Q: The target is a LysM domain-containing protein from Bacillales: MNYVVRSGDTLNSIAARFGVSVQELIRVNNVAYPYYIYVGQNLYIPITPTPAPGGDVERRLNRLENRVDALREDFRRLDNRVDRLENRVTRLERATTPTQPPRPRPTATPRPR

The starting nanobody, numbered sequentially like the target, is: QVQLVESGGGLVQAGGSLRLSCAASGNIFGVLGMGWYRQTPGSQRELVATILSDDGNFAGNTNYVDSVKGRFTISGDNAKNTVYLQMSSLKPEDTAVYYCNLVRAGYYDSGRYEYWGQGTQVTVSS

Backbone model:
Amino acid sequence: MNYVVRSGDTLNSIAARFGVSVQELIRVNNVAYPYYIYVGQNLYIPITPTPAPGGDVERRLNRLENRVDALREDFRRLDNRVDRLENRVTRLERATTPTQPPRPRPTATPRPR
Amino acid sequence: QVQLVESGGGLVQAGGSLRLSCAASGNIFGVLGMGWYRQTPGSQRELVATILSDDGNFAGNTNYVDSVKGRFTISGDNAKNTVYLQMSSLKPEDTAVYYCNLVRAGYYDSGRYEYWGQGTQVTVSS
Repeated sequence: MNYVVRSGDTLNSIAARFGVSVQELIRVNNVAYPYYIYVGQNLYIPITPTPAPGGDVERRLNRLENRVDALREDFRRLDNRVDRLENRVTRLERATTPTQPPRPRPTATPRPR
Repeated sequence: QVQLVESGGGLVQAGGSLRLSCAASGNIFGVLGMGWYRQTPGSQRELVATILSDDGNFAGNTNYVDSVKGRFTISGDNAKNTVYLQMSSLKPEDTAVYYCNLVRAGYYDSGRYEYWGQGTQVTVSS
């Protein structure tokens, strides 16, 4: 179906309103990178007569869960590497600096988990 | 937020090839697409190649500026959240700083967000 872009519309809001994916809107309308739309623009809304089974939401949820798990693991690995690098830098600083204790650093803002 | 790290630039002779990489990290869910721009001093950035994403799947839907069609290929590695620009038959006029760009949908709103890499120099000598 055809839709005329209104003030305040985004590809996300139009896609949500008509139950279609943003990527499909971009693809069928050949929306140019970086994907701006303009008031008064005609968009074809690809409403399919046989919608996919409810797996689209489940597939997106599974991908998000996998990404969150991967991010947690990446954060854990990076945290360990930072600890090792801090220890190595501390050893090097002590080897190249006269024997005085390092000044305490200010308390850091907690990092997200 | 989103961080983009370009690599693969350098000096190459005319007719040669380079492969640029852009690795995306951070809050990268909802990616709509990624692209490469290039810029010479005193000029505006030029869009070079783009690839549409479907939940991190970089399969299909590419676009190129006419001057690089048939010579450059954009592709993606879904597992690494990385896109590549394979540059072949390089010409001196391809000399520029190449920037990676990423466009994503907002997670908490209906917004559209762009992110830029630091750029990588490509120099093509005669």

All structures and outcomes here are model predictions rather than experimental measurements.

The first variant carries V103F and R112L in the binder's CDR3. V103 rests on target Y33, P34 and Y35, while R112 hydrogen-bonds to target Y36 and the P34 backbone. Would it improve on the starting design?

A: No, it is a predicted setback, with no reliable pose. Phenylalanine may crowd the target loop, and leucine cannot make arginine's side-chain hydrogen bonds.

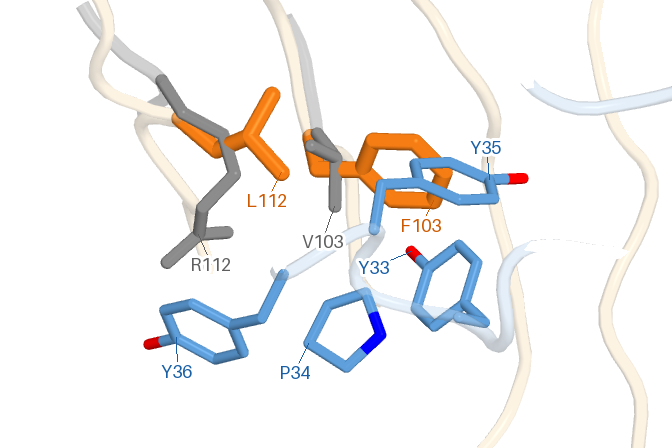
V103F and R112L are overlaid on the earlier pose near target Y33, P34, Y35 and Y36, with old side chains gray, new ones orange and target residues blue. Only one of the repeated predictions is pictured each time, with dashes for its possible hydrogen bonds; a bond that most other predictions lack is treated as absent in the text.

Q: CDR1's L32 contacts target V22 and Y35, and CDR3's G111 grazes target N12. Is binding worse or better with L32W and G111N?

A: Worse, by prediction. The binder's placement is uncertain, but tryptophan may be too large for leucine's space.

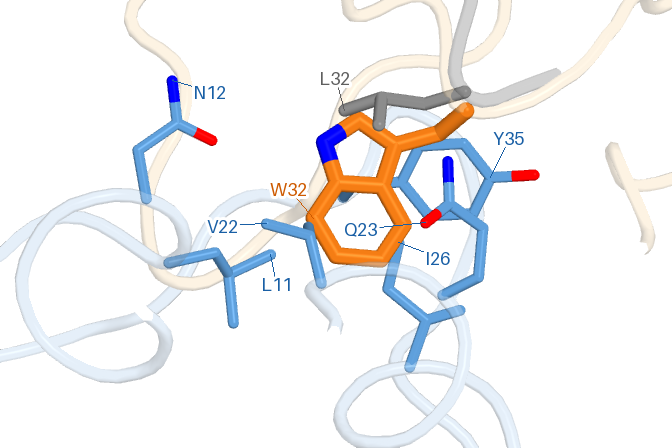
L32W is overlaid on the earlier pose near target V22 and Y35.

Q: G56L changes a CDR2 residue with no steady contact, while V103F replaces the valine against target Y33, P34 and Y35. How would you characterise the outcome?

A: Impaired binding is predicted, with no dependable pose. Both variants containing V103F lose, which suggests limited room there, though neither isolates it.

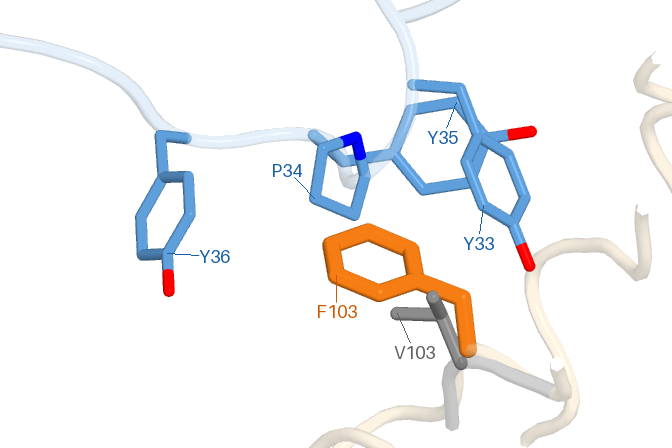
V103F is overlaid on the earlier pose beside target Y33, P34 and Y35.

Q: CDR1's G30 brushes target R67, and CDR2's D55 lies against target R63. Do G30D and D55Y send binding up, down or flat?

A: Flat, as modelled, so neither is kept. The pose shifts: D30 meets target R72, and Y55 meets target E65, V68 and R72. Binder N27 and F29 reach target F75, and N27 hydrogen-bonds to target D79, but binder R112 loses its bond to the target P34 backbone. Gains and losses may cancel.

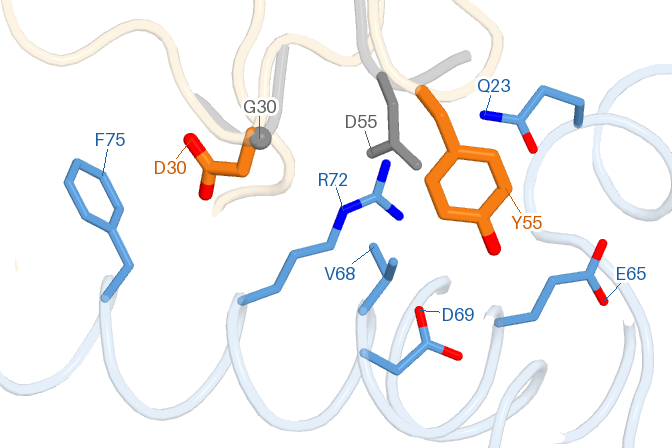
G30D and D55Y appear near target E65, V68 and R72, with the old binder overlaid on the new pose.

Q: Binder G30 skims target R67, and CDR3's N101 holds target Y33 through backbone and side-chain hydrogen bonds. Would G30Y with N101Y improve the current lead?

A: No, the prediction is a setback, without a clear pose. Replacing asparagine may disrupt the bonding to target Y33, although either added ring could clash.

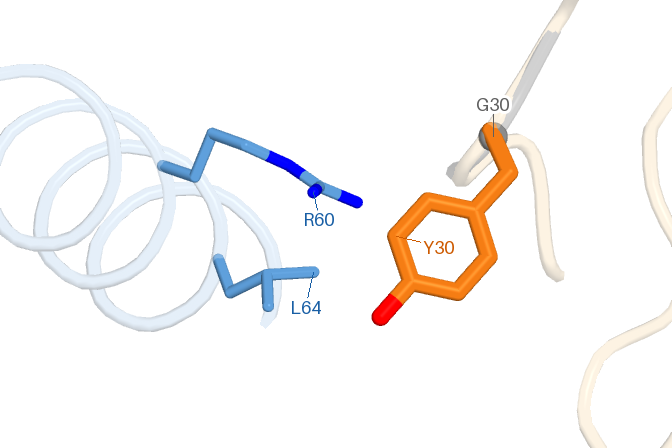
G30Y is overlaid on the earlier pose near target R60 and L64.

Q: N101F replaces that same partner of target Y33, and A105S changes a CDR3 residue just touching target N12. Worse or better?

A: Predicted binding is worse, and no convincing pose emerges. Both aromatic replacements of binder N101 accompany losses, suggesting that a small polar side chain suits it.

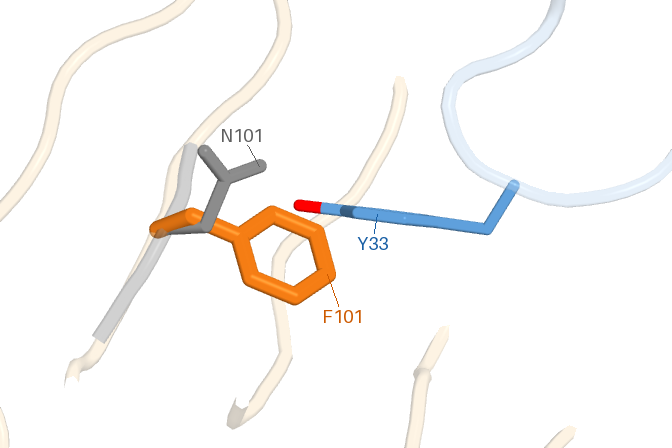
N101F is overlaid on the earlier pose beside target Y33.

Q: CDR1's I28 has no lasting contact, and CDR2's D54 rests on target Q23. What is the outcome of I28K with D54S?

A: Modelled binding is impaired, and the pose is unresolved. Both mutations make the binder more positive, which may be unfavorable near the target's arginines.

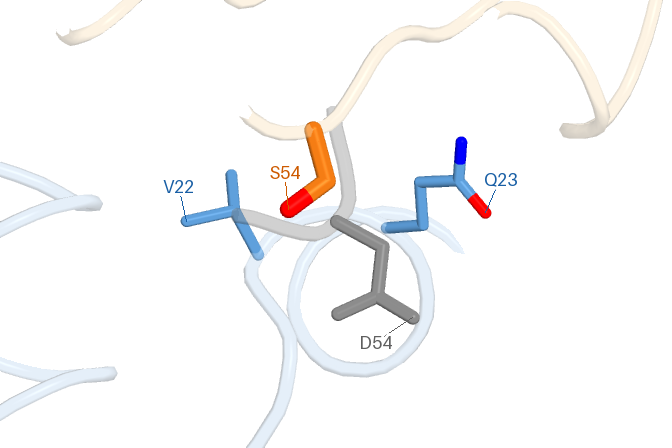
D54S is shown with target V22 and Q23.

Q: In CDR3, L102 lightly touches target Y33, as A105 does target N12. Up, down or flat for L102H with A105G?

A: Down, in the prediction, with no trustworthy placement. Such faint contacts do not explain the loss; the loop's shape may be disturbed.

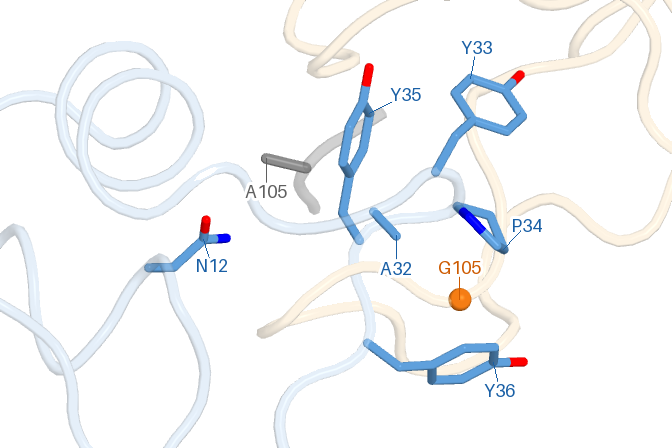
A105G is overlaid on the earlier pose near target N12 and Y33.

Q: Binder D54 leans on target Q23, while CDR3's S110 contacts target T10 and bonds to it through its backbone. Would D54N with S110R make a better lead?

A: No, a setback is expected, and the starting design stays. The pose is uncertain. Added positive charge is again a possible cause, as is arginine's bulk.

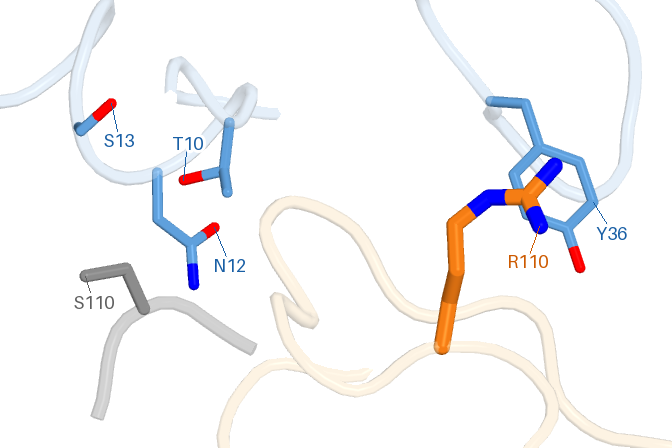
S110R is overlaid on the earlier pose near target T10 and N12.

Q: CDR2's L52 sits against target I26 and Y35, and CDR3's G106 grazes target N12. Is binding worse or better with L52V and G106D?

A: Far better, by prediction, and this becomes the current lead. In a shifted pose, V52 keeps leucine's partners and adds target Q23. D106 forms a salt bridge with target R77 and a backbone hydrogen bond to target T10, despite lying against the like-charged target D74.

Binder G30 and D55 gain backbone bonds to target N12 and N66, respectively. Binder L32 reaches target L11, while V103 leaves target Y35. The salt bridge and smaller side chain may both help, but their effects cannot be separated.

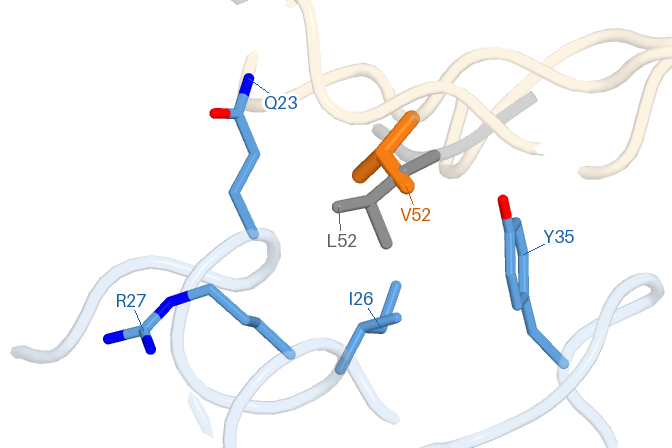
L52V is shown among target Q23, I26, R27 and Y35.

Q: CDR2's S53 now brushes target Q23. CDR3's Y108 contacts target L71 and bonds through its backbone to target D74. How would you characterise S53K with Y108F?

A: Predicted binding is greatly impaired, with no reliable pose. Phenylalanine could preserve both contacts, so lysine's length and charge may be the trouble, though the missing hydroxyl could matter.

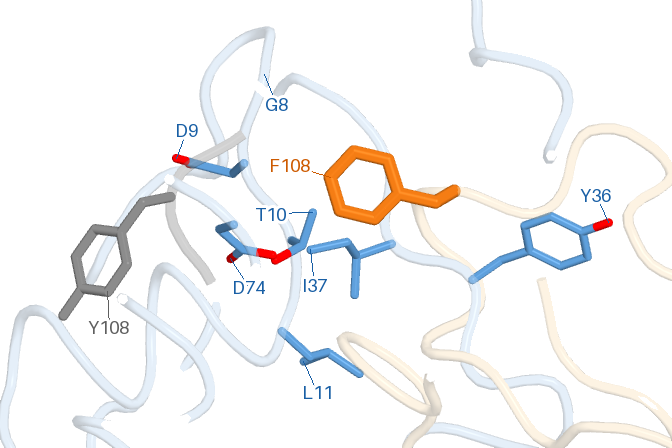
Y108F is overlaid on the earlier pose near target T10, Y36 and D74.

Q: The backbone of CDR1's G35 bonds to target Y33, and binder S110 rests on target G8. Up, down or flat with G35D and S110Y?

A: Sharply down, as computed, leaving the placement unclear. Aspartate may force a charge into tight space beside target Y33, and tyrosine may crowd target G8.

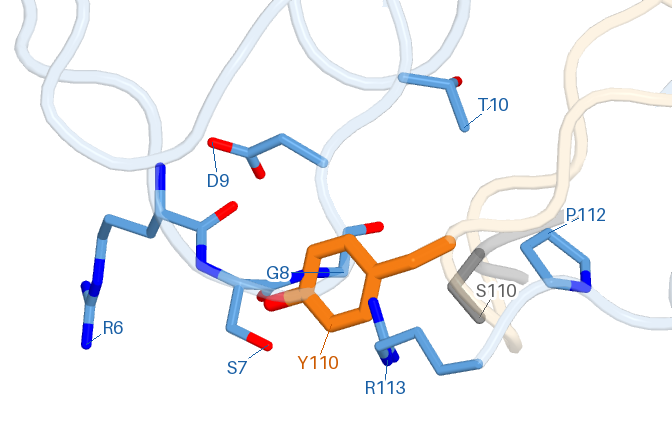
S110Y is overlaid on the earlier pose near target G8, D9 and T10.

Q: CDR1's M34 scarcely reaches target Y33. CDR3's Y107 contacts target N12 and A70, with a backbone bond to target D74. Would M34R with Y107V improve the current lead?

A: No, it is a large predicted setback, with no settled pose. Valine probably cannot span the ring's contacts, and arginine may disrupt a position that usually faces the nanobody's core.

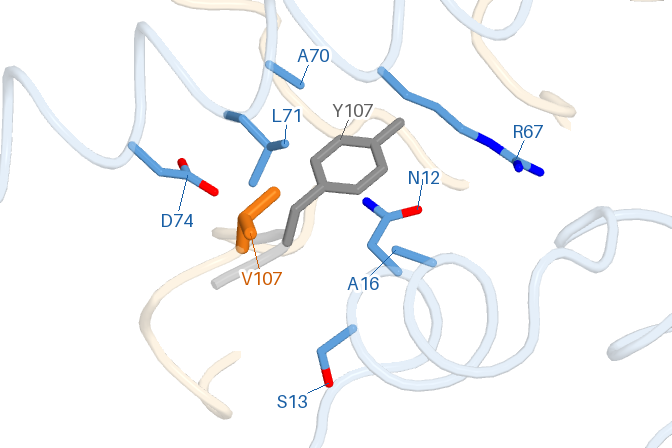
Y107V is overlaid on the earlier pose near target N12, A70 and D74.

Q: CDR1's F29 lies against target E73, and binder V52 against target Q23, I26 and Y35. Worse or better with F29Y and V52G?

A: Better, in the prediction, and both join D106 in the current lead. Y29 contacts target D69, A70 and E73, while G52 only skims target Q23 and Y35. Binder L32 and S53 gain backbone bonds to target Q23, and L32 meets target V22, though binder E114 leaves target P34.

Tyrosine's hydroxyl may suit the acidic patch, and glycine may let neighboring backbone approach the target. Neither mutation can be credited alone.

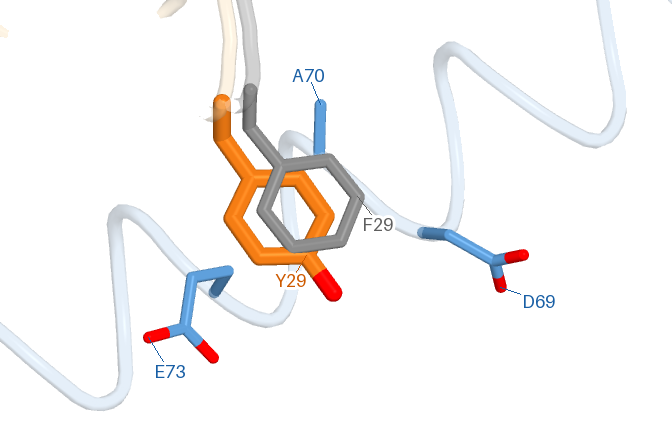
F29Y is shown with target D69, A70 and E73.

Q: Binder G35 bonds through its backbone to target Y33. Binder Y107 does likewise to target D74 and contacts target N12, A16, R67 and A70. What is the outcome of G35P with Y107F?

A: Severely impaired binding is predicted, without a credible pose. Proline lacks an amide hydrogen and restricts the backbone, so it may break the bond to target Y33. Losing the hydroxyl could contribute.

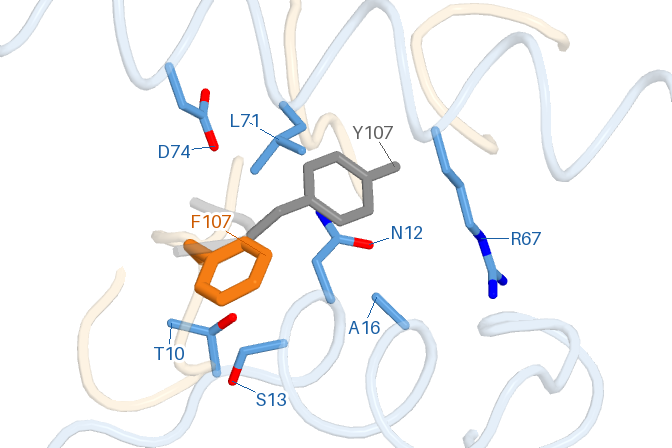
Y107F is overlaid on the earlier pose near target N12, A16 and R67.

Q: Binder V103 rests on target Y33 and P34. Binder D106 bonds to target T10 and pairs with target R77, close to D74. Up, down or flat with V103S and D106S?

A: Far down, as modelled, with the pose undetermined. The serines give up a hydrophobic surface and a salt-bridging charge, and either loss could be responsible.

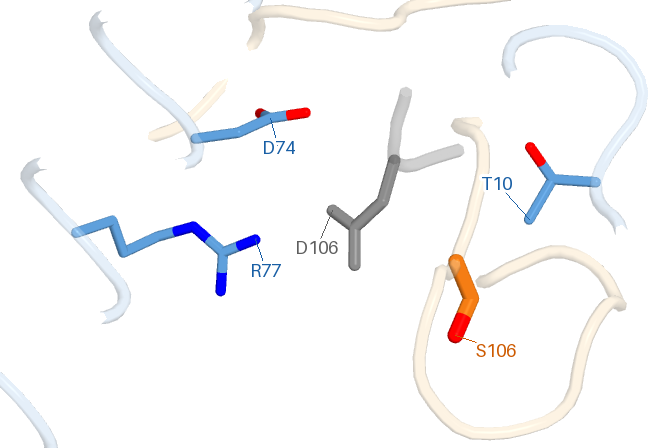
D106S is overlaid on the earlier pose near target T10, D74 and R77.

Q: Binder G52 grazes target Q23 and Y35. Binder D54 contacts target Q23, hydrogen-bonds to target S21 and the V22 backbone, and pairs with target R67. Would G52L with D54R improve the current lead?

A: No, a major setback is predicted, with no dependable pose. Arginine probably repels target R67 and disrupts the hydrogen bonds, while leucine may obstruct CDR2's approach.

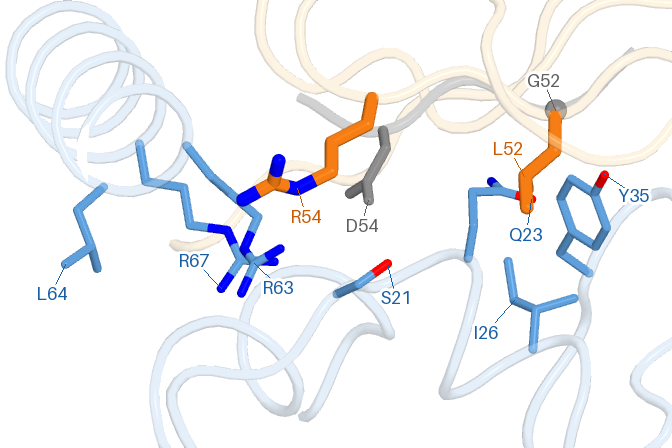
G52L and D54R are overlaid on the earlier pose near target S21, Q23, Y35 and R67.

Q: Which design is best overall?

A: The one carrying F29Y, L52G and G106D is predicted to bind far better than the start, with moderate confidence in its interface: QVQLVESGGGLVQAGGSLRLSCAASGNIYGVLGMGWYRQTPGSQRELVATIGSDDGNFAGNTNYVDSVKGRFTISGDNAKNTVYLQMSSLKPEDTAVYYCNLVRADYYDSGRYEYWGQGTQVTVSS

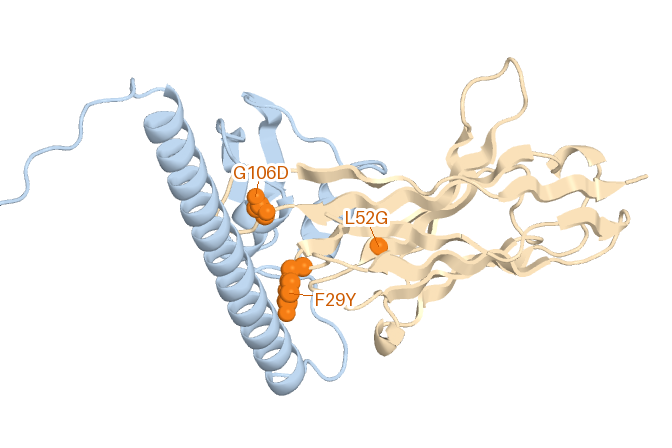
The final complex shows the target in pale blue, the binder in pale orange and side chains that differ from the start as orange spheres.

Q: What does this target want from a binder?

A: The predictions favor a close fit around target Y33, supplied by binder G35, polar N101 and compact, hydrophobic V103, supported by Y37, L47 and T50. Nearby, binder L32 covers target L11, V22 and Y35, and binder R112 bonds to the target P34 backbone.

They also favor aspartates facing target arginines: binder D54 and D55 at R67, D106 at R77, and D109 at R81. Binder tyrosines 29, 107 and 108 lie along the target's helical surface, and a small residue appears to suit binder position 52.

They disfavor bulky rings at binder positions 32, 101 and 103, replacing G35, Y107, D54 or D106, and adding positive charge in CDR2. Because every variant pairs two mutations, these single-position preferences remain inferences.